Biochemist: The target is an Impact N-terminal domain-containing protein from the Terrabacteria group, possibly just one domain of it, and the binder is a nanobody.

Target: MKLLNTYTLEVKKSKFICYYYEVNTVEEVKNIIESLKKEHKKARHIPYAYKIDQIIKKSDDKEPSGTSGMPILNIIEKNNLNHVLIAVVRYFGGIKLGAGGLIRAYGNAAKEGIKVN

Starting nanobody: EVQLVESGGGLVQAGGFLRLSCELRGSTLSGVFVAWFRQAPGKEREFVAGMNEKPVYEEFVKGRFTISRDNAKSTVYLQMSSLKPEDTAIYFCARLGGAGGGDESEDGFYWGRGTQVTVSS

Folding the sequences together gives this model.
């Protein structure tokens, strides 16, 4: 597994930290998500998506259904990525974004996060 | 190529009802998040409701609209009730996920052409 990029987006005081990984196994994904939870203990949500050949998974991690995992997965599929995990750590900033705001924020964080220099 | 075809818009009196339909041509609903957005004159496009397995609603909906899907017809519906003049807008169907190419917005949505809803007082 290899960290390829990180990107931080702020919207209405909420912070979205995208982590873009190369991964080869589901076990690597589980280890990365556990590590992110330990590093970001105060974060309320770490939605993610990954694709490893025919294995495709997404998680909203207690965000409203379809507002985070799906936007992230869409970035993976639209860019024909494979053997990748995109996880976005969210810190709530005190201002609700609404469902539409979440969809845009997670999508934009993932979209920028995959831009590797 | 996947096309999104909206229908069901029109002119209604305040307090009235409309049912919007969004048909996905060239795709099933499997693995797809379908959403309704709206754009009133002079305003930005705003999220109304969306669905993959479960519905999600923007706060202003307040129970007045219901999103549902018919997998056999590859169609998503927006049942609108208690309509108000401020609901007047072009309603767009949009999708995330699924197979196929086509033009997309910056945030990864693939958009339909929209259907006009006009609510008179």
């Amino acid at each position: 597994m290899k960290l390829l990029n990180t990107y931080t987006l702020e919207v209405k005081k909420s912070k979205f930290i995208c982590y873009y990984y190369e991964v080869n196994t589901v076990e690597e994904v589980k280890n990365i998500i556990e590590s992110l939870k330990k590093e970001h203990k105060k974060a309320r949500h770490i939605p993610y998506a990954y694709k490893i050949d025919q294995i495709i998974k997404k998680s909203d991690d207690k965000e409203p259904s379809g507002t985070s995992g799906m936007p992230i997965l869409n970035i993976i599929e639209k860019n024909n990525l494979n053997h990748v995990l995109i996880a976005v750590v969210r810190y709530f900033g005190g201002i609700k974004l609404g469902a539409g705001g979440l969809i845009r924020a997670y999508g934009n964080a993932a979209k920028e996060g995959i831009k590797v220099n | 190529e996947v096309q999104l075809v909206e229908s069901g818009g029109g002119l209604v009196q305040a307090g009235g009802f409309l049912r919007l339909s969004c048909e996905l041509r060239g795709s099933t609903l499997s693995g797809v998040f379908v959403a309704w957005f709206r754009q009133a004159p002079g305003k930005e496009r705003e999220f109304v409701a969306g669905m993959n397995e479960k519905p999600v609603y923007e706060e202003f909906v307040k129970g007045r609209f219901t999103i549902s899907r018919d997998n056999a017809k590859s169609t998503v519906y927006l049942q609108m009730s208690s309509l108000k003049p401020e609901d007047t807008a072009i309603y767009f169907c949009a999708r995330l996920g699924g197979a196929g190419g086509g033009d997309e917005s910056e945030d990864g949505f693939y958009w339909g052409r929209g259907t006009q809803v006009t609510v008179s007082s």

Numbering runs sequentially along each chain, without an antibody scheme. Where does the nanobody sit?

Structural biologist: On a mostly helical surface edged by loops. All structures and binding outcomes here are predictions, untested by experiment.

The binder's F33 in CDR1, F47 in the framework and F109 in CDR3 gather around target I103, with F33 also against target G66 and M70. Binder L96 lies on target P71 and N74, while E58 in CDR2 hydrogen-bonds to the backbone of target A99. In CDR3, E104 and D107 form salt bridges with target K78 and R104, respectively.

Biochemist: Call the best design so far the reference. What does G97N/E106N do to the starting nanobody?

Structural biologist: Computed binding goes down. These CDR3 residues originally hydrogen-bond through their backbones, G97 to target N74 and E106 to target K111. The variant has no reliable pose, so I can't tell which replacement is responsible.

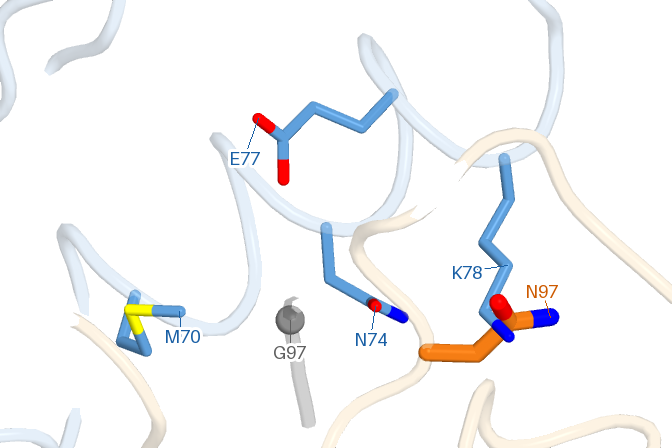
G97N is shown near target N74 and K78, with the old residue gray, the new one orange and the target's residues blue. In every panel, a dashed line is a polar contact in that particular model; only those that persist from model to model count as bonds in the text.

Biochemist: And K54E/G108L?

Structural biologist: Computed binding goes up, and this becomes the reference. Binder G108 offers only a backbone hydrogen bond to target N74, whereas leucine rests against target R104, G107 and N108. It plausibly fills space over G107, which has no side chain. Position 54 in CDR2 just grazes target S65 with either charge. Elsewhere, binder N52 gains contact with target M70, while binder V56 loosens from target T67 and binder G97 loses its bond to N74. Leucine looks the likelier contributor, but this round doesn't separate the two.

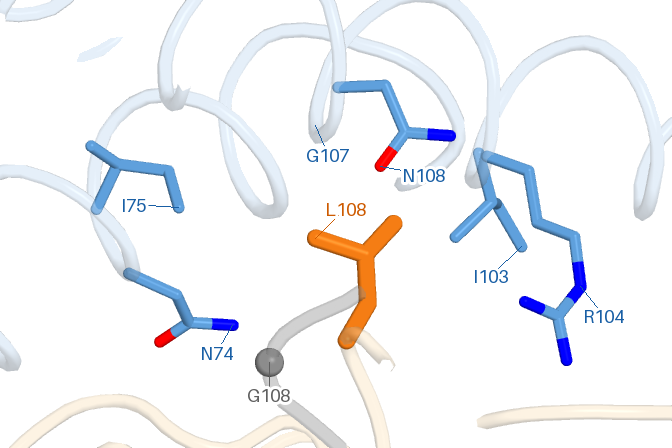
G108L is shown with target R104, G107 and N108.

Biochemist: What happens with G31Q/E58L?

Structural biologist: It sends computed binding far down, with no dependable pose. G31 in CDR1 has no lasting target contact, but binder E58 sits against target G98 and hydrogen-bonds to the backbone of target A99 and G100. A carboxylate suits the exposed amides at the start of a helix, and leucine cannot accept their hydrogen bonds. That may explain the loss, though G31Q could contribute.

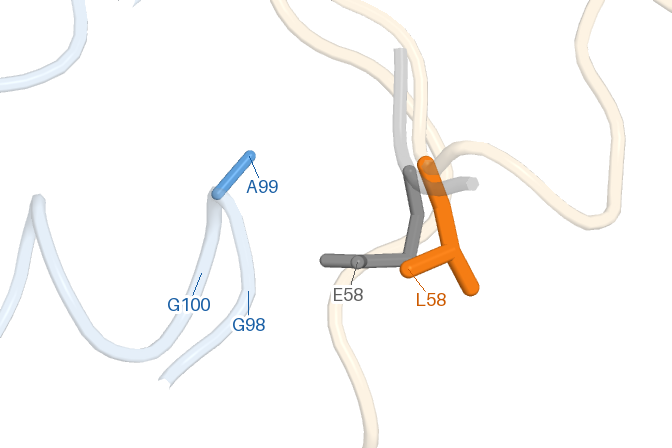
E58L appears beside target G98, A99 and G100.

Biochemist: How about L108D alone?

Structural biologist: Computed binding drops sharply. The leucine's packing on target R104, G107 and N108 gives way to an uncertain placement. Aspartate might seem a good partner for arginine, but this spot apparently prefers nonpolar bulk to a short, charged group that is costly to strip of water.

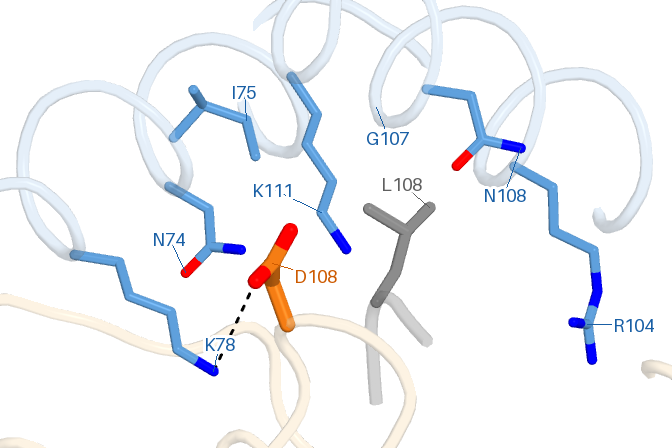
L108D is drawn with target R104, G107, N108 and K111.

Biochemist: What does F33I/E58Q do?

Structural biologist: Computed binding goes a long way down, and the nanobody can't be placed with confidence. Isoleucine removes the binder's flat ring from target M70 and I103. Glutamine keeps roughly the shape of E58 but removes the charge facing the backbone of target A99 and G100. Either could be costly.

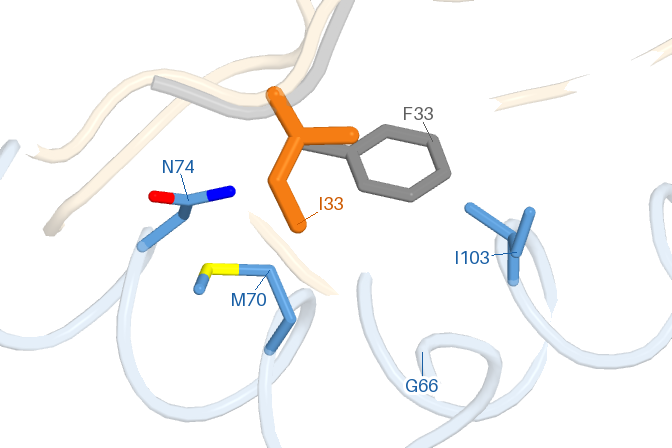
F33I is shown near target M70 and I103.

Biochemist: And F33Y/L96E?

Structural biologist: There is a large fall in computed binding, without a trustworthy pose. Tyrosine adds a hydroxyl to the ring that meets target M70 and I103, and glutamate puts a charge where CDR3's leucine covers target P71 and N74. I suspect this largely nonpolar patch tolerates added polarity poorly.

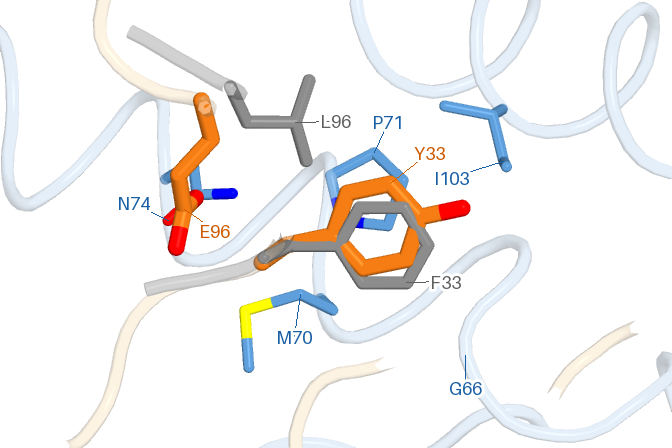
F33Y and L96E appear with target M70, P71, N74 and I103.

Biochemist: What about V56T/L96R?

Structural biologist: Computed binding goes steeply down, leaving no credible pose. V56 in CDR2 only brushes target S65, T67 and A99, and threonine is similar in size. The more drastic replacement is a long, charged arginine by target P71 and N74, so that is my suspect, though it isn't tested alone.

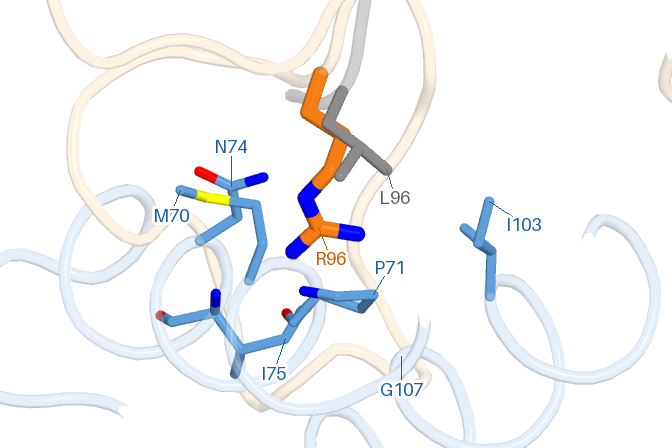
L96R is drawn near target M70, P71 and N74.

Biochemist: How does L96I/D107E fare?

Structural biologist: Far down in computed binding, although both replacements are conservative. Isoleucine branches closer to the backbone than the leucine lying on target P71 and N74. Glutamate lengthens binder D107, which in this reference only skims target K78 and K111. The new contacts are uncertain. A need for leucine's particular shape would fit all three replacements at 96, but each comes with a second change.

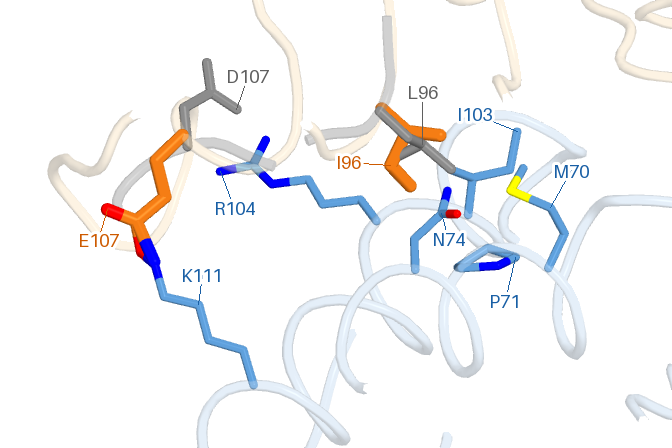
L96I and D107E are shown with target P71, N74, R104 and K111.

Biochemist: And L108H?

Structural biologist: Computed binding falls heavily, and no convincing pose remains. Histidine has bulk, but it is flatter and more polar than leucine. Together with the aspartate result, this suggests that the surface around target R104, G107 and N108 favors an aliphatic side chain.

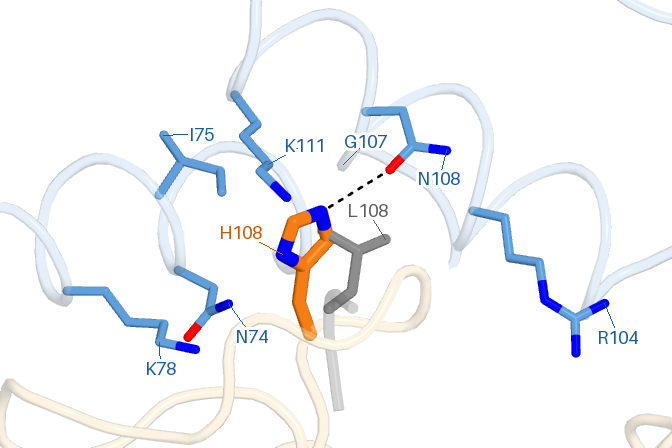
L108H appears with target R104, G107 and N108.

Biochemist: What comes of D107Q?

Structural biologist: Computed binding goes down. In place of aspartate's glancing contacts, binder Q107 makes a backbone hydrogen bond to target K78, and binder G97 regains its bond to target N74. Those gains don't explain the decline, which is a reason not to judge a design by its hydrogen bonds alone.

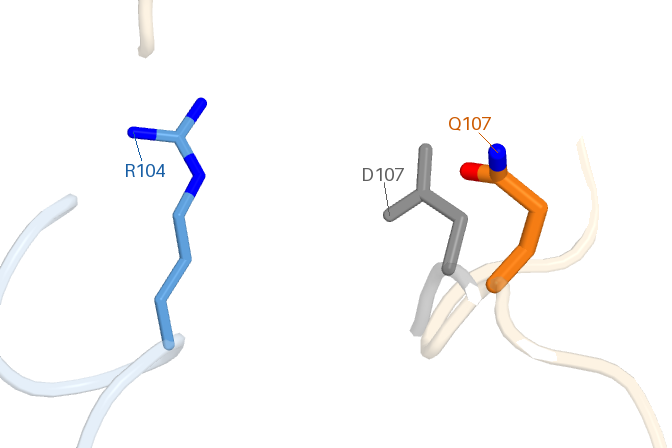
D107Q is shown beside target R104.

Biochemist: And E54Y/D107Y?

Structural biologist: That pair takes computed binding far down. Both acidic residues touch the target only lightly, E54 at S65 and D107 at K78 and K111, and the variant has no reliable placement. Losing negative charge near a basic surface might matter, as it might for D107Q, but D107E keeps the charge and its round also fares badly. The cause stays open.

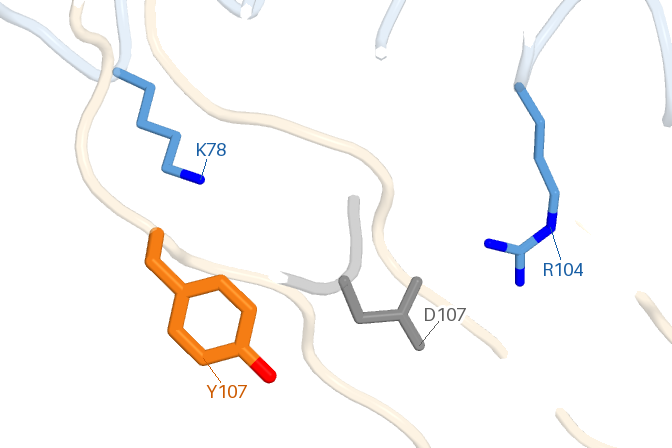
D107Y is drawn with target K78 and R104.

Biochemist: What does G31N/V34I do in CDR1?

Structural biologist: Computed binding goes up, so both replacements join the reference. Binder N31 now grazes target M70, where glycine has no steady contact. Position 34 makes no lasting contact as either residue, and binder L108 loses its packing on target N108. These contacts hardly account for the gain; an effect on CDR1's shape is one possibility.

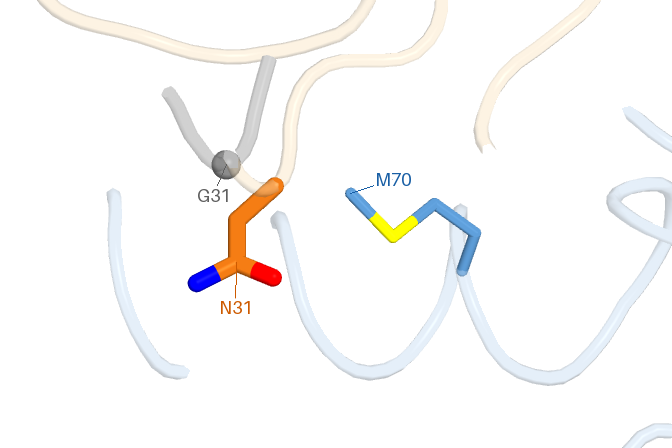
G31N appears near target M70.

Biochemist: How about G98K/F109H in CDR3?

Structural biologist: Down goes computed binding, by a wide margin, and the pose becomes uncertain. Binder F109 lies against target I103, a hydrophobic partner less suited to histidine. Binder G98 lightly touches target K78, so lysine there could bring repulsion as well as restrict the loop. Either or both may be responsible.

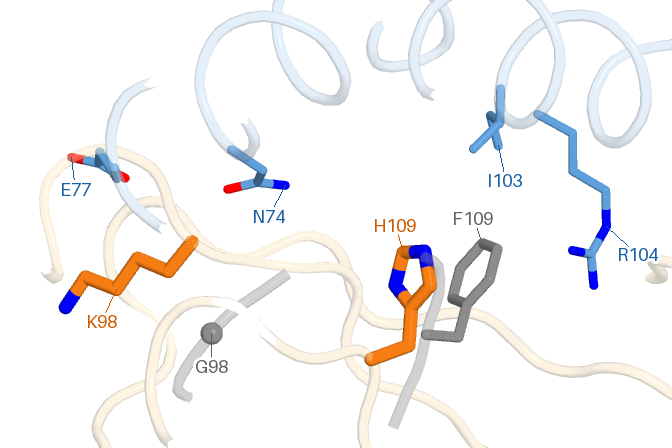
G98K and F109H are shown with target N74, E77, I103 and R104.

Biochemist: And G97D?

Structural biologist: Computed binding rises, making this the reference. Where glycine only brushes target N74, D97 forms a backbone hydrogen bond with it, and the pose shifts. Binder V56 settles against target G66, binder E58 against target A99, and the backbone of binder G98 bonds to target N79. In exchange, binder F33 leaves target G66, binder L96 leaves target M70, and binder E106 loses its backbone bond to target K111.

Since D97 bonds through its backbone, I infer that it helps by reshaping the loop. The similar asparagine in the first round comes with E106N and a different background, so that decline needn't mean glycine is required.

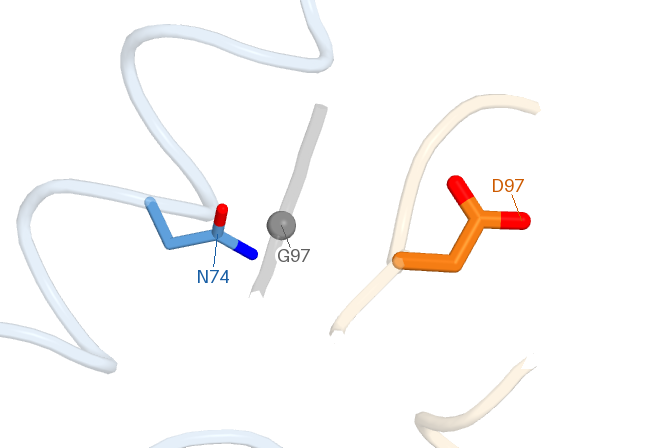
G97D is drawn beside target N74.

Biochemist: What happens with S30G/G102Y?

Structural biologist: Computed binding stays about level, and the reference stands. Position 30 in CDR1 has no steady contact either way. In CDR3, G102 skims target K115, while tyrosine skims target Y20, L81 and I114, and binder A99 loses its packing on target K78. The added ring seems to find nothing substantial to rest on.

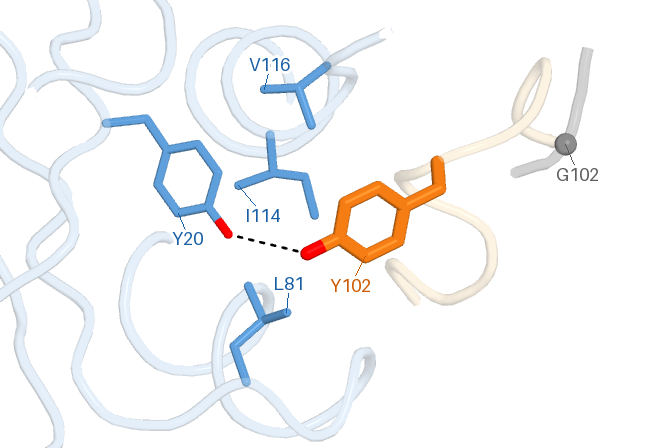
G102Y is shown with target Y20, L81 and I114.

Biochemist: And E106A?

Structural biologist: Computed binding is essentially unchanged, so the reference keeps glutamate. The backbone hydrogen bond from this CDR3 position moves from target N108 to K111. Binder L96 regains target M70, while binder A99 comes off target K78. Alanine can bond through its backbone too, which may be why the carboxylate is dispensable here.

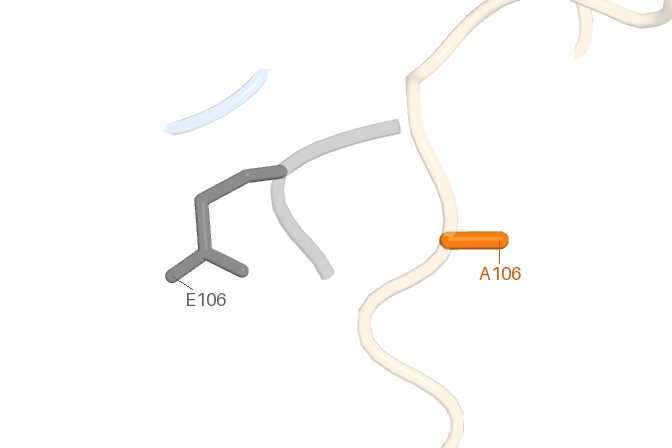
E106A is shown with no target residue close enough to draw.

Biochemist: Which design comes out best overall?

Structural biologist: The one carrying G31N/V34I/K54E/G97D/G108L. Its computed binding is far above the starting nanobody's, and its interface is confidently predicted, even though binder R95 sits near the like-charged target K78.

Its sequence is: EVQLVESGGGLVQAGGFLRLSCELRGSTLSNVFIAWFRQAPGKEREFVAGMNEEPVYEEFVKGRFTISRDNAKSTVYLQMSSLKPEDTAIYFCARLDGAGGGDESEDLFYWGRGTQVTVSS

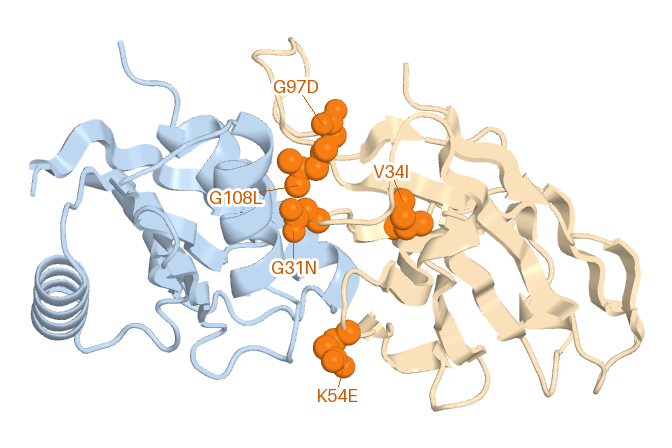
The whole final complex has the target in pale blue, the binder in pale orange and the side chains that differ from the start as orange spheres.

Biochemist: So what does this target want from a binder?

Structural biologist: The predictions favor a hydrophobic center with polar anchors around it. Single replacements give the clearest evidence: leucine at binder 108, against target R104, G107, N108 and K111, does far better than aspartate or histidine, and aspartate is preferred to glycine at binder 97 and to glutamine at binder 107.

The favored design also keeps binder F33 on target M70 and I103, framework F47 on target A99, G100 and I103, and framework F37 on target R104. Binder L96 rests on target N74, binder E58 offers its carboxylate to the backbone of target A99 and G100, and the CDR3 backbone bonds to target N74, N79 and N108.

The predictions argue against adding polarity at binder 33, 96 or 109, reshaping the side chains at 33 or 96, or removing the charge at 58, though that advice rests on paired replacements. Binder positions 30, 102 and 106 appear more tolerant.